# Designing a nanobody against a YCII-related domain-containing protein

Target, a YCII-related domain-containing protein: MKYVLYYQSAPDVLEKAPIHGPAHRAYWREFLKNGSLLMIGPFANPEEGAMGIFTTREAAEAFAKEDPFVLNGVVTNWLVREWCECVIPE

Starting nanobody, numbered sequentially along its chain: QVKLEESGGGLVQAGGSLRLSCAASERPSGRSYTAWFRQAPGAEREFVAVISWGGDFTYYADSVKGRFTISRDNAKVTVYLQMNNLKREDTAVYFCAVLLWLWDFRKPSEDTYWGQGTQVTVSS

Modelled complex:
Amino acid sequence: MKYVLYYQSAPDVLEKAPIHGPAHRAYWREFLKNGSLLMIGPFANPEEGAMGIFTTREAAEAFAKEDPFVLNGVVTNWLVREWCECVIPE
Amino acid sequence: QVKLEESGGGLVQAGGSLRLSCAASERPSGRSYTAWFRQAPGAEREFVAVISWGGDFTYYADSVKGRFTISRDNAKVTVYLQMNNLKREDTAVYFCAVLLWLWDFRKPSEDTYWGQGTQVTVSS
Repeated sequence: MKYVLYYQSAPDVLEKAPIHGPAHRAYWREFLKNGSLLMIGPFANPEEGAMGIFTTREAAEAFAKEDPFVLNGVVTNWLVREWCECVIPE
Repeated sequence: QVKLEESGGGLVQAGGSLRLSCAASERPSGRSYTAWFRQAPGAEREFVAVISWGGDFTYYADSVKGRFTISRDNAKVTVYLQMNNLKREDTAVYFCAVLLWLWDFRKPSEDTYWGQGTQVTVSS
């Protein structure tokens, strides 16, 4: 069971994200180190948003609440969905 | 480890064109963006252009918009930079890079894979 954090990008994400990128990277690396964040990145066109994959809902919500991208308006909205993934047998 | 090799640099007159190639030895796992940077003598390395793996997203520095086009060959791990209407200020060593993530393009992190660079010289 995984939890997907979805971000909605601000209209000016291409201008704002490079400014706040270093702080955001330091932030998500902490969650990677403690194992609560599994994967993260924008969609290929970052104006379409981004997502992160977490092990718990609590970690995903805690991440969004203090994320430099949320705090500095690089993203305008977020939500968490439970992802009932399946592992495809070989 | 991935190795990046740039080619296609050289001497060209102002107003001319060049096409740079960046060939990767393999697709780097967990990386989705290839970029071109350049460094003129005595200057800091600066962003030129970036492309996503699938080619759905490209982005350019303002100084090269409308003159440079980044593209890729879907069948090969090769990224191109088509440079048209070259100016003396485009003279630099051009580096191919594979970024950890998109937002490193302003200031690449230590996790960036770099090529050796190819010299582009634009004469008057």

All structures and outcomes here come from computer prediction, not from laboratory measurement.

## CDR3 and its neighboring loops

What do Leu100→Pro, Trp101→Tyr and Phe105→Arg do to the starting nanobody, our first reference? In CDR3, Leu100 grazes the target, Trp101 lies against target Gly21, His24, Arg25 and Trp28, and Phe105 against target Pro18.

Result: Predicted affinity decreases, and no reliable pose emerges. Proline may distort the loop, or arginine may suit the nonpolar Pro18 poorly.

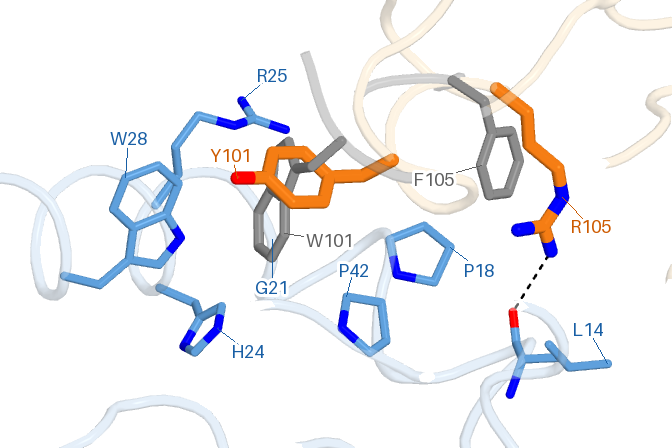
Trp101→Tyr and Phe105→Arg near target Pro18, Arg25 and Trp28, with old side chains gray, new ones orange and target residues blue. The close-ups each come from a single predicted structure, whose polar contacts are dashed; some don't hold up in repeat predictions, and the text doesn't count them.

How about Leu100→Arg with Ser52→Lys and Asp56→Ser? Both CDR2 residues brush target Ala44, while Leu100 skims target Arg25, Trp28 and Arg29.

Result: The design ranks lower. Lys52 packs against Ala44, but Ser56 and Arg100 make no lasting contact. Binder Tyr33 loses its hydrogen bond and Trp101 some packing. The target's arginines may repel Arg100.

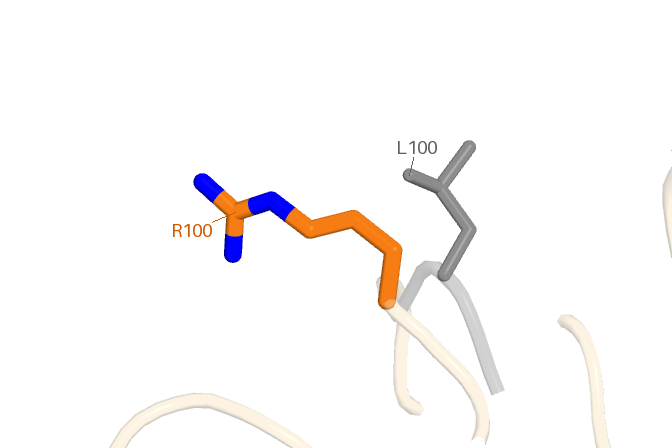
Leu100→Arg, with the old binder overlaid on the new pose and no target residue close enough to draw.

Do Tyr33→Phe, Trp101→Tyr and Phe105→Leu help? Tyr33, in CDR1, hydrogen-bonds to the backbone of target Ala44; the other two rest on the target's helical surface.

Result: The calculation disfavors them and cannot place the binder confidently. Losing the tyrosine hydroxyl and shrinking two side chains could each contribute.

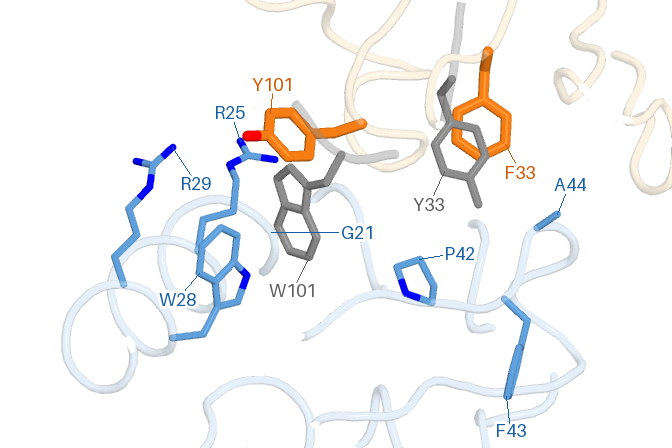
Trp101→Tyr and Tyr33→Phe near target Arg25, Trp28 and Ala44.

What if Phe105→Leu, beside target Pro18, accompanies Asp111→His? Asp111, in CDR3, forms a salt bridge with target Arg29.

Result: The pair is predicted to destabilize the complex greatly, leaving the pose uncertain. Histidine lacks the negative charge that bridge requires, a plausible cause.

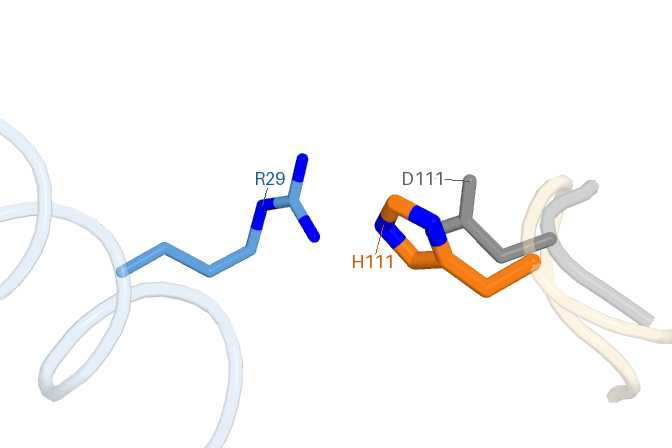
Asp111→His beside target Arg29, overlaid on the reference pose.

## Around target Arg25 and Trp28

What follows from Trp101→Asp, Asp104→Phe and Ser109→Ala? Trp101 covers the target from Gly21 to Trp28, Asp104 pairs with target Arg25, and Ser109 grazes that arginine.

Result: Predicted affinity increases sharply, making this the reference. Phe104 packs against target Gly21, Pro22 and Arg25, which Asp101 and Ala109 only skim. Binder Asp111 switches from Arg29 to Arg25. A ring at 104 probably suits the surface exposed by glycine and proline, while Asp111 takes over the charge pairing.

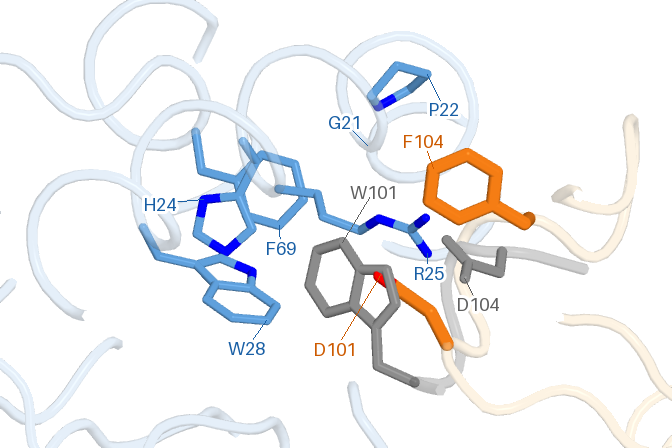
Trp101→Asp and Asp104→Phe near target Gly21, Pro22, Arg25 and Trp28.

How do Trp103→Tyr and Asp111→Trp fare? Trp103, in CDR3, nestles among target Val13, Leu14, Ala17, Pro18, Pro46 and Phe69; Asp111 bridges to target Arg25.

Result: They rank far lower, with no trustworthy pose. Tyrosine may underfill the hydrophobic pocket, and tryptophan cannot form the salt bridge.

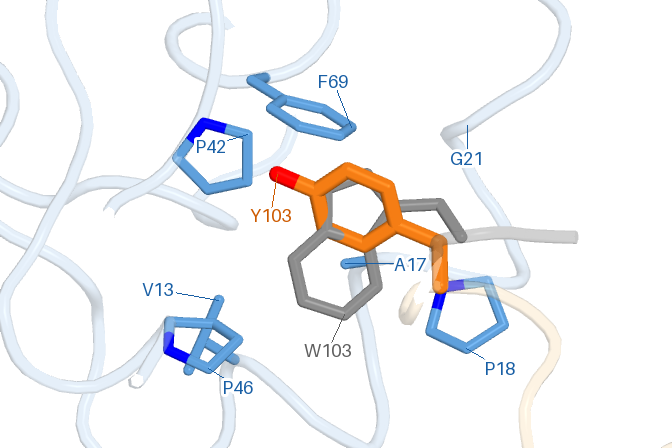
Trp103→Tyr among target Val13, Ala17, Pro18, Pro46 and Phe69.

What about Arg31→Ser, Asp56→Glu and Lys107→Phe, one in each CDR? Arg31 brushes target Trp28, Ile40 and Pro42; the others have no steady contact.

Result: This design is predicted to boost binding and becomes the reference. Ser31 sits clear, Glu56 grazes target Ala44, and Phe107 grazes target Pro18. Binder Trp103 trades Pro18 for Pro42, and Asp111 adds Arg29. Removing positive charges may ease the approach to the target's arginines.

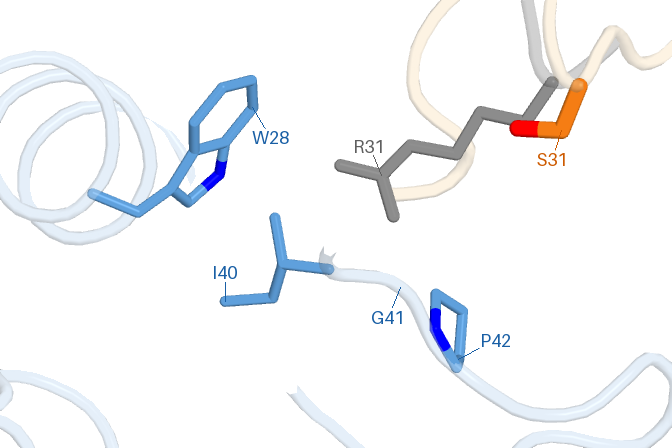
Arg31→Ser near target Trp28, Ile40 and Pro42.

## Target Leu14, Pro18 and the Ala44 loop

Where do Phe57→Gly, Tyr59→Arg and Leu102→Met lead? In CDR2, Phe57 covers target Leu14, Ala44, Asn45 and Pro46, and Tyr59 meets Leu14. Leu102, in CDR3, contacts Pro46.

Result: The calculation strongly disfavors them, and the pose shifts. Arg59 keeps Leu14 and gains a salt bridge to target Glu47, and Met102 meets target Pro42, but Gly57 makes only faint contact. The new bridge apparently cannot offset the lost aromatic packing.

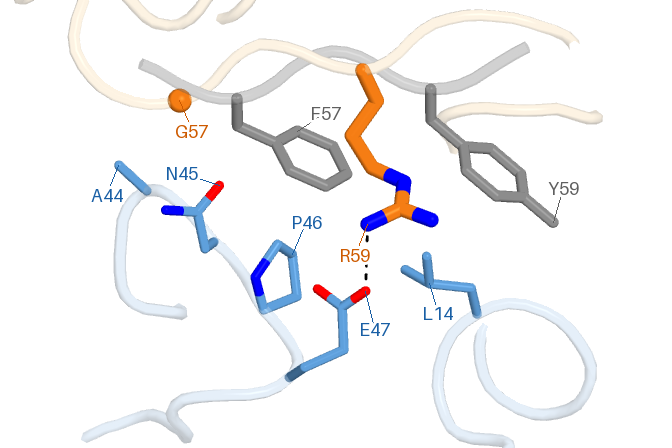
Phe57→Gly and Tyr59→Arg near target Leu14, Pro46 and Glu47.

What is the effect of Tyr33→Phe, Glu56→Ser and Arg106→Asn? Tyr33 now just grazes target Pro42, Glu56 skims target Ala44, and CDR3's Arg106 rests on target Pro18.

Result: Predicted affinity decreases steeply. Phe33 and Ser56 brush Ala44, Asn106 hardly reaches Pro18, and binder Trp103 loses target Leu14. Asparagine may be too short to replace arginine's packing.

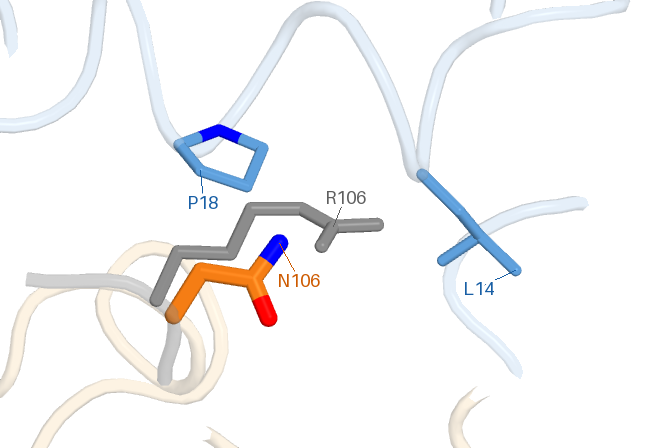
Arg106→Asn near target Leu14 and Pro18.

And Ser52→Asn with Phe105→Ile? Ser52 has no lasting contact, while Phe105 leans on target Pro18.

Result: The pair is predicted to stabilize the complex and is carried forward as the reference. Asn52 grazes target Ala44, and Ile105 keeps Pro18. Binder Trp103 regains Pro18, and Arg106 and Phe107 reach target Ile19, although Phe57 and Trp103 shed some other contacts. Compact isoleucine may let CDR3 settle closer.

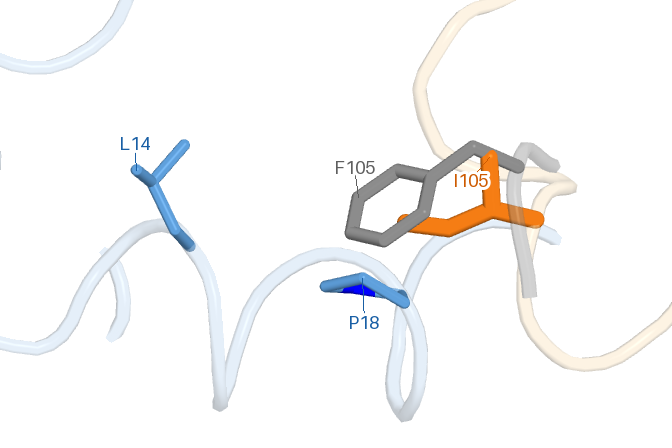
Phe105→Ile near target Leu14 and Pro18.

## The middle of CDR3, and CDR2

What happens with the larger side chains of Asp101→Glu, Phe104→Trp and Asp111→Trp? Asp101 skims target Arg25 and Trp28, Phe104 covers target Gly21, Pro22 and Arg25, and Asp111 pairs with both Arg25 and Arg29.

Result: The design ranks much lower and lacks a dependable pose. Losing the acid at 111 is again a suspect, as is crowding at 104.

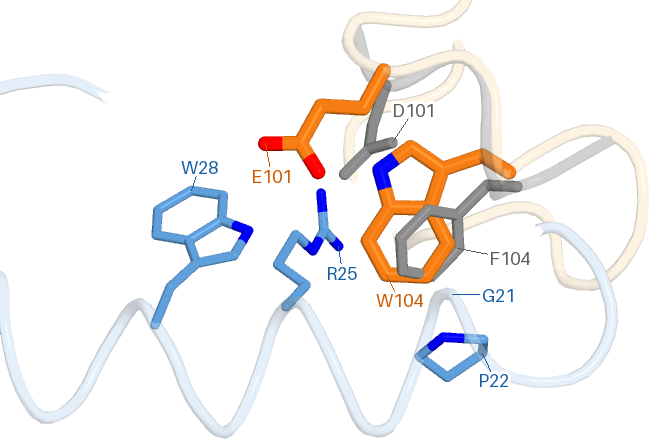
Phe104→Trp and Asp101→Glu near target Gly21, Pro22, Arg25 and Trp28, overlaid on the reference pose.

What do Trp53→Gly, Asp101→Tyr and Phe104→Asp bring? Trp53, in CDR2, has no steady contact; Asp101 lightly touches target Arg25, and Phe104 lies against it.

Result: They are predicted to diminish binding. Gly53 stays clear. Tyr101 packs against target Gly21, Arg25 and Trp28 and hydrogen-bonds to His24, while Asp104 bridges to Arg25. Yet target Pro22 loses its ring partner, and binder Arg106 and Phe107 leave target Ile19. The ring seems better placed at 104 than at 101.

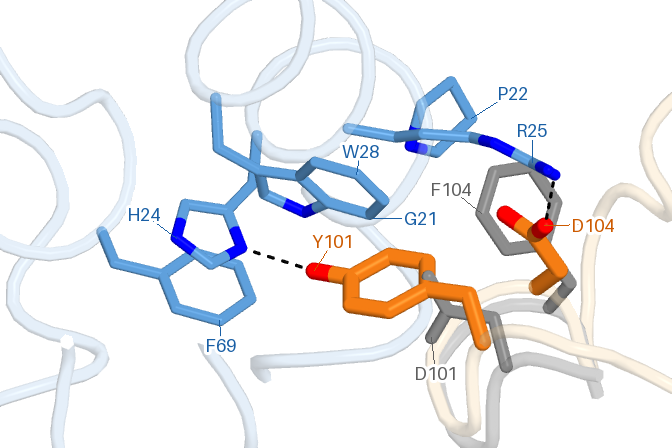
Asp101→Tyr and Phe104→Asp near target Gly21, Pro22, His24, Arg25 and Trp28.

What if Phe104→Asp comes with Asn52→Ser instead? Phe104 spans target Gly21, Pro22 and Arg25, and Asn52 brushes target Ala44.

Result: Predicted affinity decreases greatly. Asp104 bridges to Arg25, Ser52 loses touch, and binder Phe107 leaves target Ile19. With no ring at either 101 or 104, the surface around Gly21 probably goes uncovered.

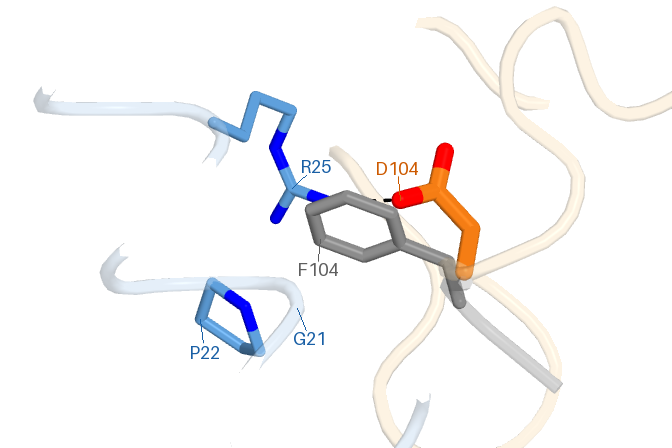
Phe104→Asp beside target Gly21, Pro22 and Arg25.

How do Phe57→Tyr, Tyr59→Arg and Arg106→Tyr compare? Phe57 contacts target Leu14 and Pro46, Tyr59 meets Leu14, and Arg106 lies along target Pro18 and Ile19.

Result: They are strongly disfavored by the calculation, and the placement is unreliable. Added polarity near Leu14 may hurt, but no contacts are available to explain the drop.

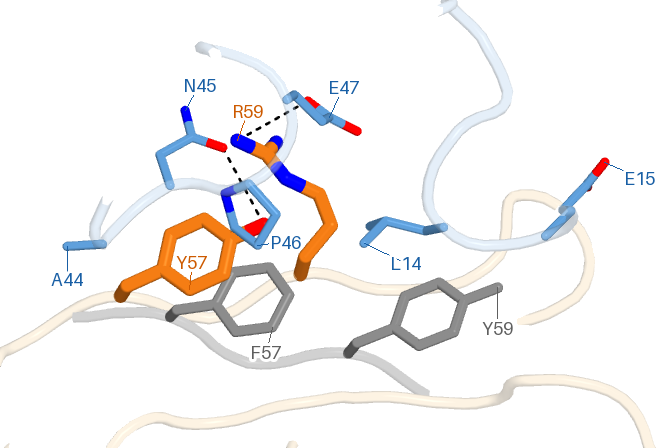
Phe57→Tyr and Tyr59→Arg near target Leu14, Pro46 and Glu47.

What comes of Asn52→Tyr and Trp103→Val? Asn52 skims target Ala44, and Trp103 sits among target Leu14, Ala17, Pro18, Pro46 and Phe69.

Result: The pair is predicted to destabilize the complex severely, with no convincing pose. Valine likely leaves much of the pocket empty, and Tyr52 might add crowding.

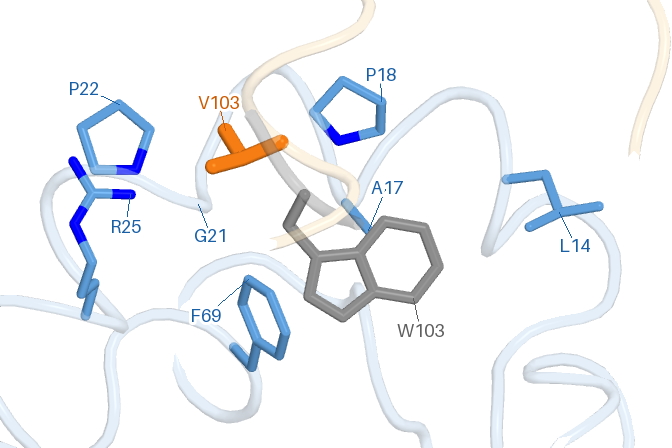
Trp103→Val among target Leu14, Ala17, Pro18 and Phe69.

What about Asp101→Val, Trp103→Phe and Phe104→Asp? Asp101 grazes target Trp28, Trp103 occupies the pocket by target Phe69, and Phe104 covers target Gly21 and Pro22.

Result: The design ranks far lower, its pose unresolved. Shrinking one ring and removing its neighbor plausibly weakens both patches.

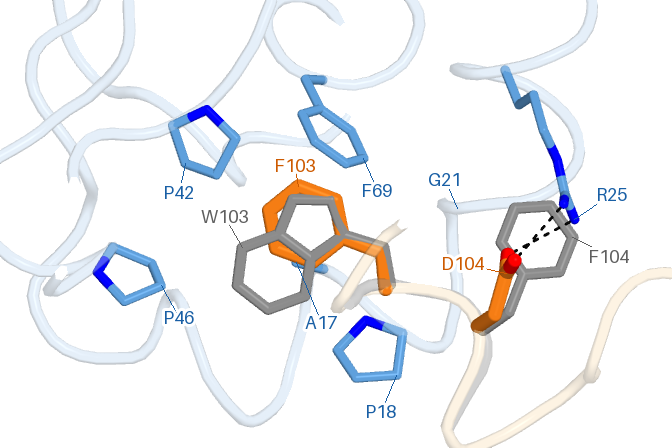
Trp103→Phe and Phe104→Asp near target Pro18, Gly21, Arg25 and Phe69.

## What this target wants

The best design carries Arg31→Ser, Ser52→Asn, Asp56→Glu, Trp101→Asp, Asp104→Phe, Phe105→Ile, Lys107→Phe and Ser109→Ala. It ranks far higher than the start, with a confidently predicted interface.

Its sequence: QVKLEESGGGLVQAGGSLRLSCAASERPSGSSYTAWFRQAPGAEREFVAVINWGGEFTYYADSVKGRFTISRDNAKVTVYLQMNNLKREDTAVYFCAVLLDLWFIRFPAEDTYWGQGTQVTVSS

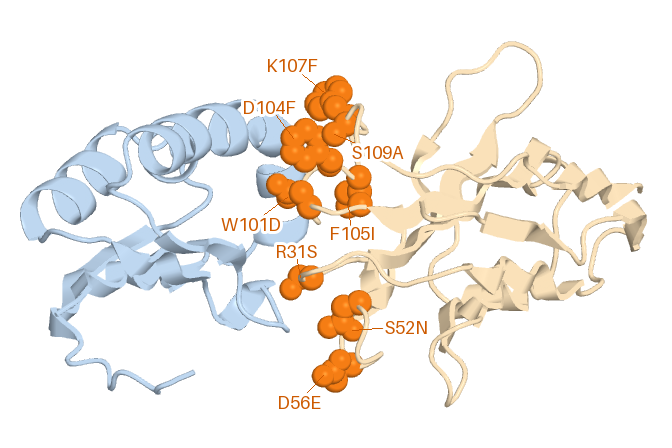
The whole final complex, with the target pale blue, the binder pale orange and side chains that differ from the start as orange spheres.

Substitutions always came in groups, so each position's role is an inference. The predictions favor tryptophan at binder position 103, in the pocket lined by target Leu14, Ala17, Pro18, Pro46 and Phe69, and phenylalanine at 104, over target Gly21, Pro22 and Arg25. They favor an acid at 111, facing target Arg25 and Arg29. Around this core, binder Ile105, Arg106 and Phe107 offer nonpolar surface to target Pro18, Ile19 and Pro22, while the rings of Phe57 and Tyr59 cover target Leu14.

The calculations argue against shrinking the side chain at 103, removing the charge at 111, shortening Arg106, or trading the rings at 57, 59 and 104 for glycine or charged residues, even where a new salt bridge forms.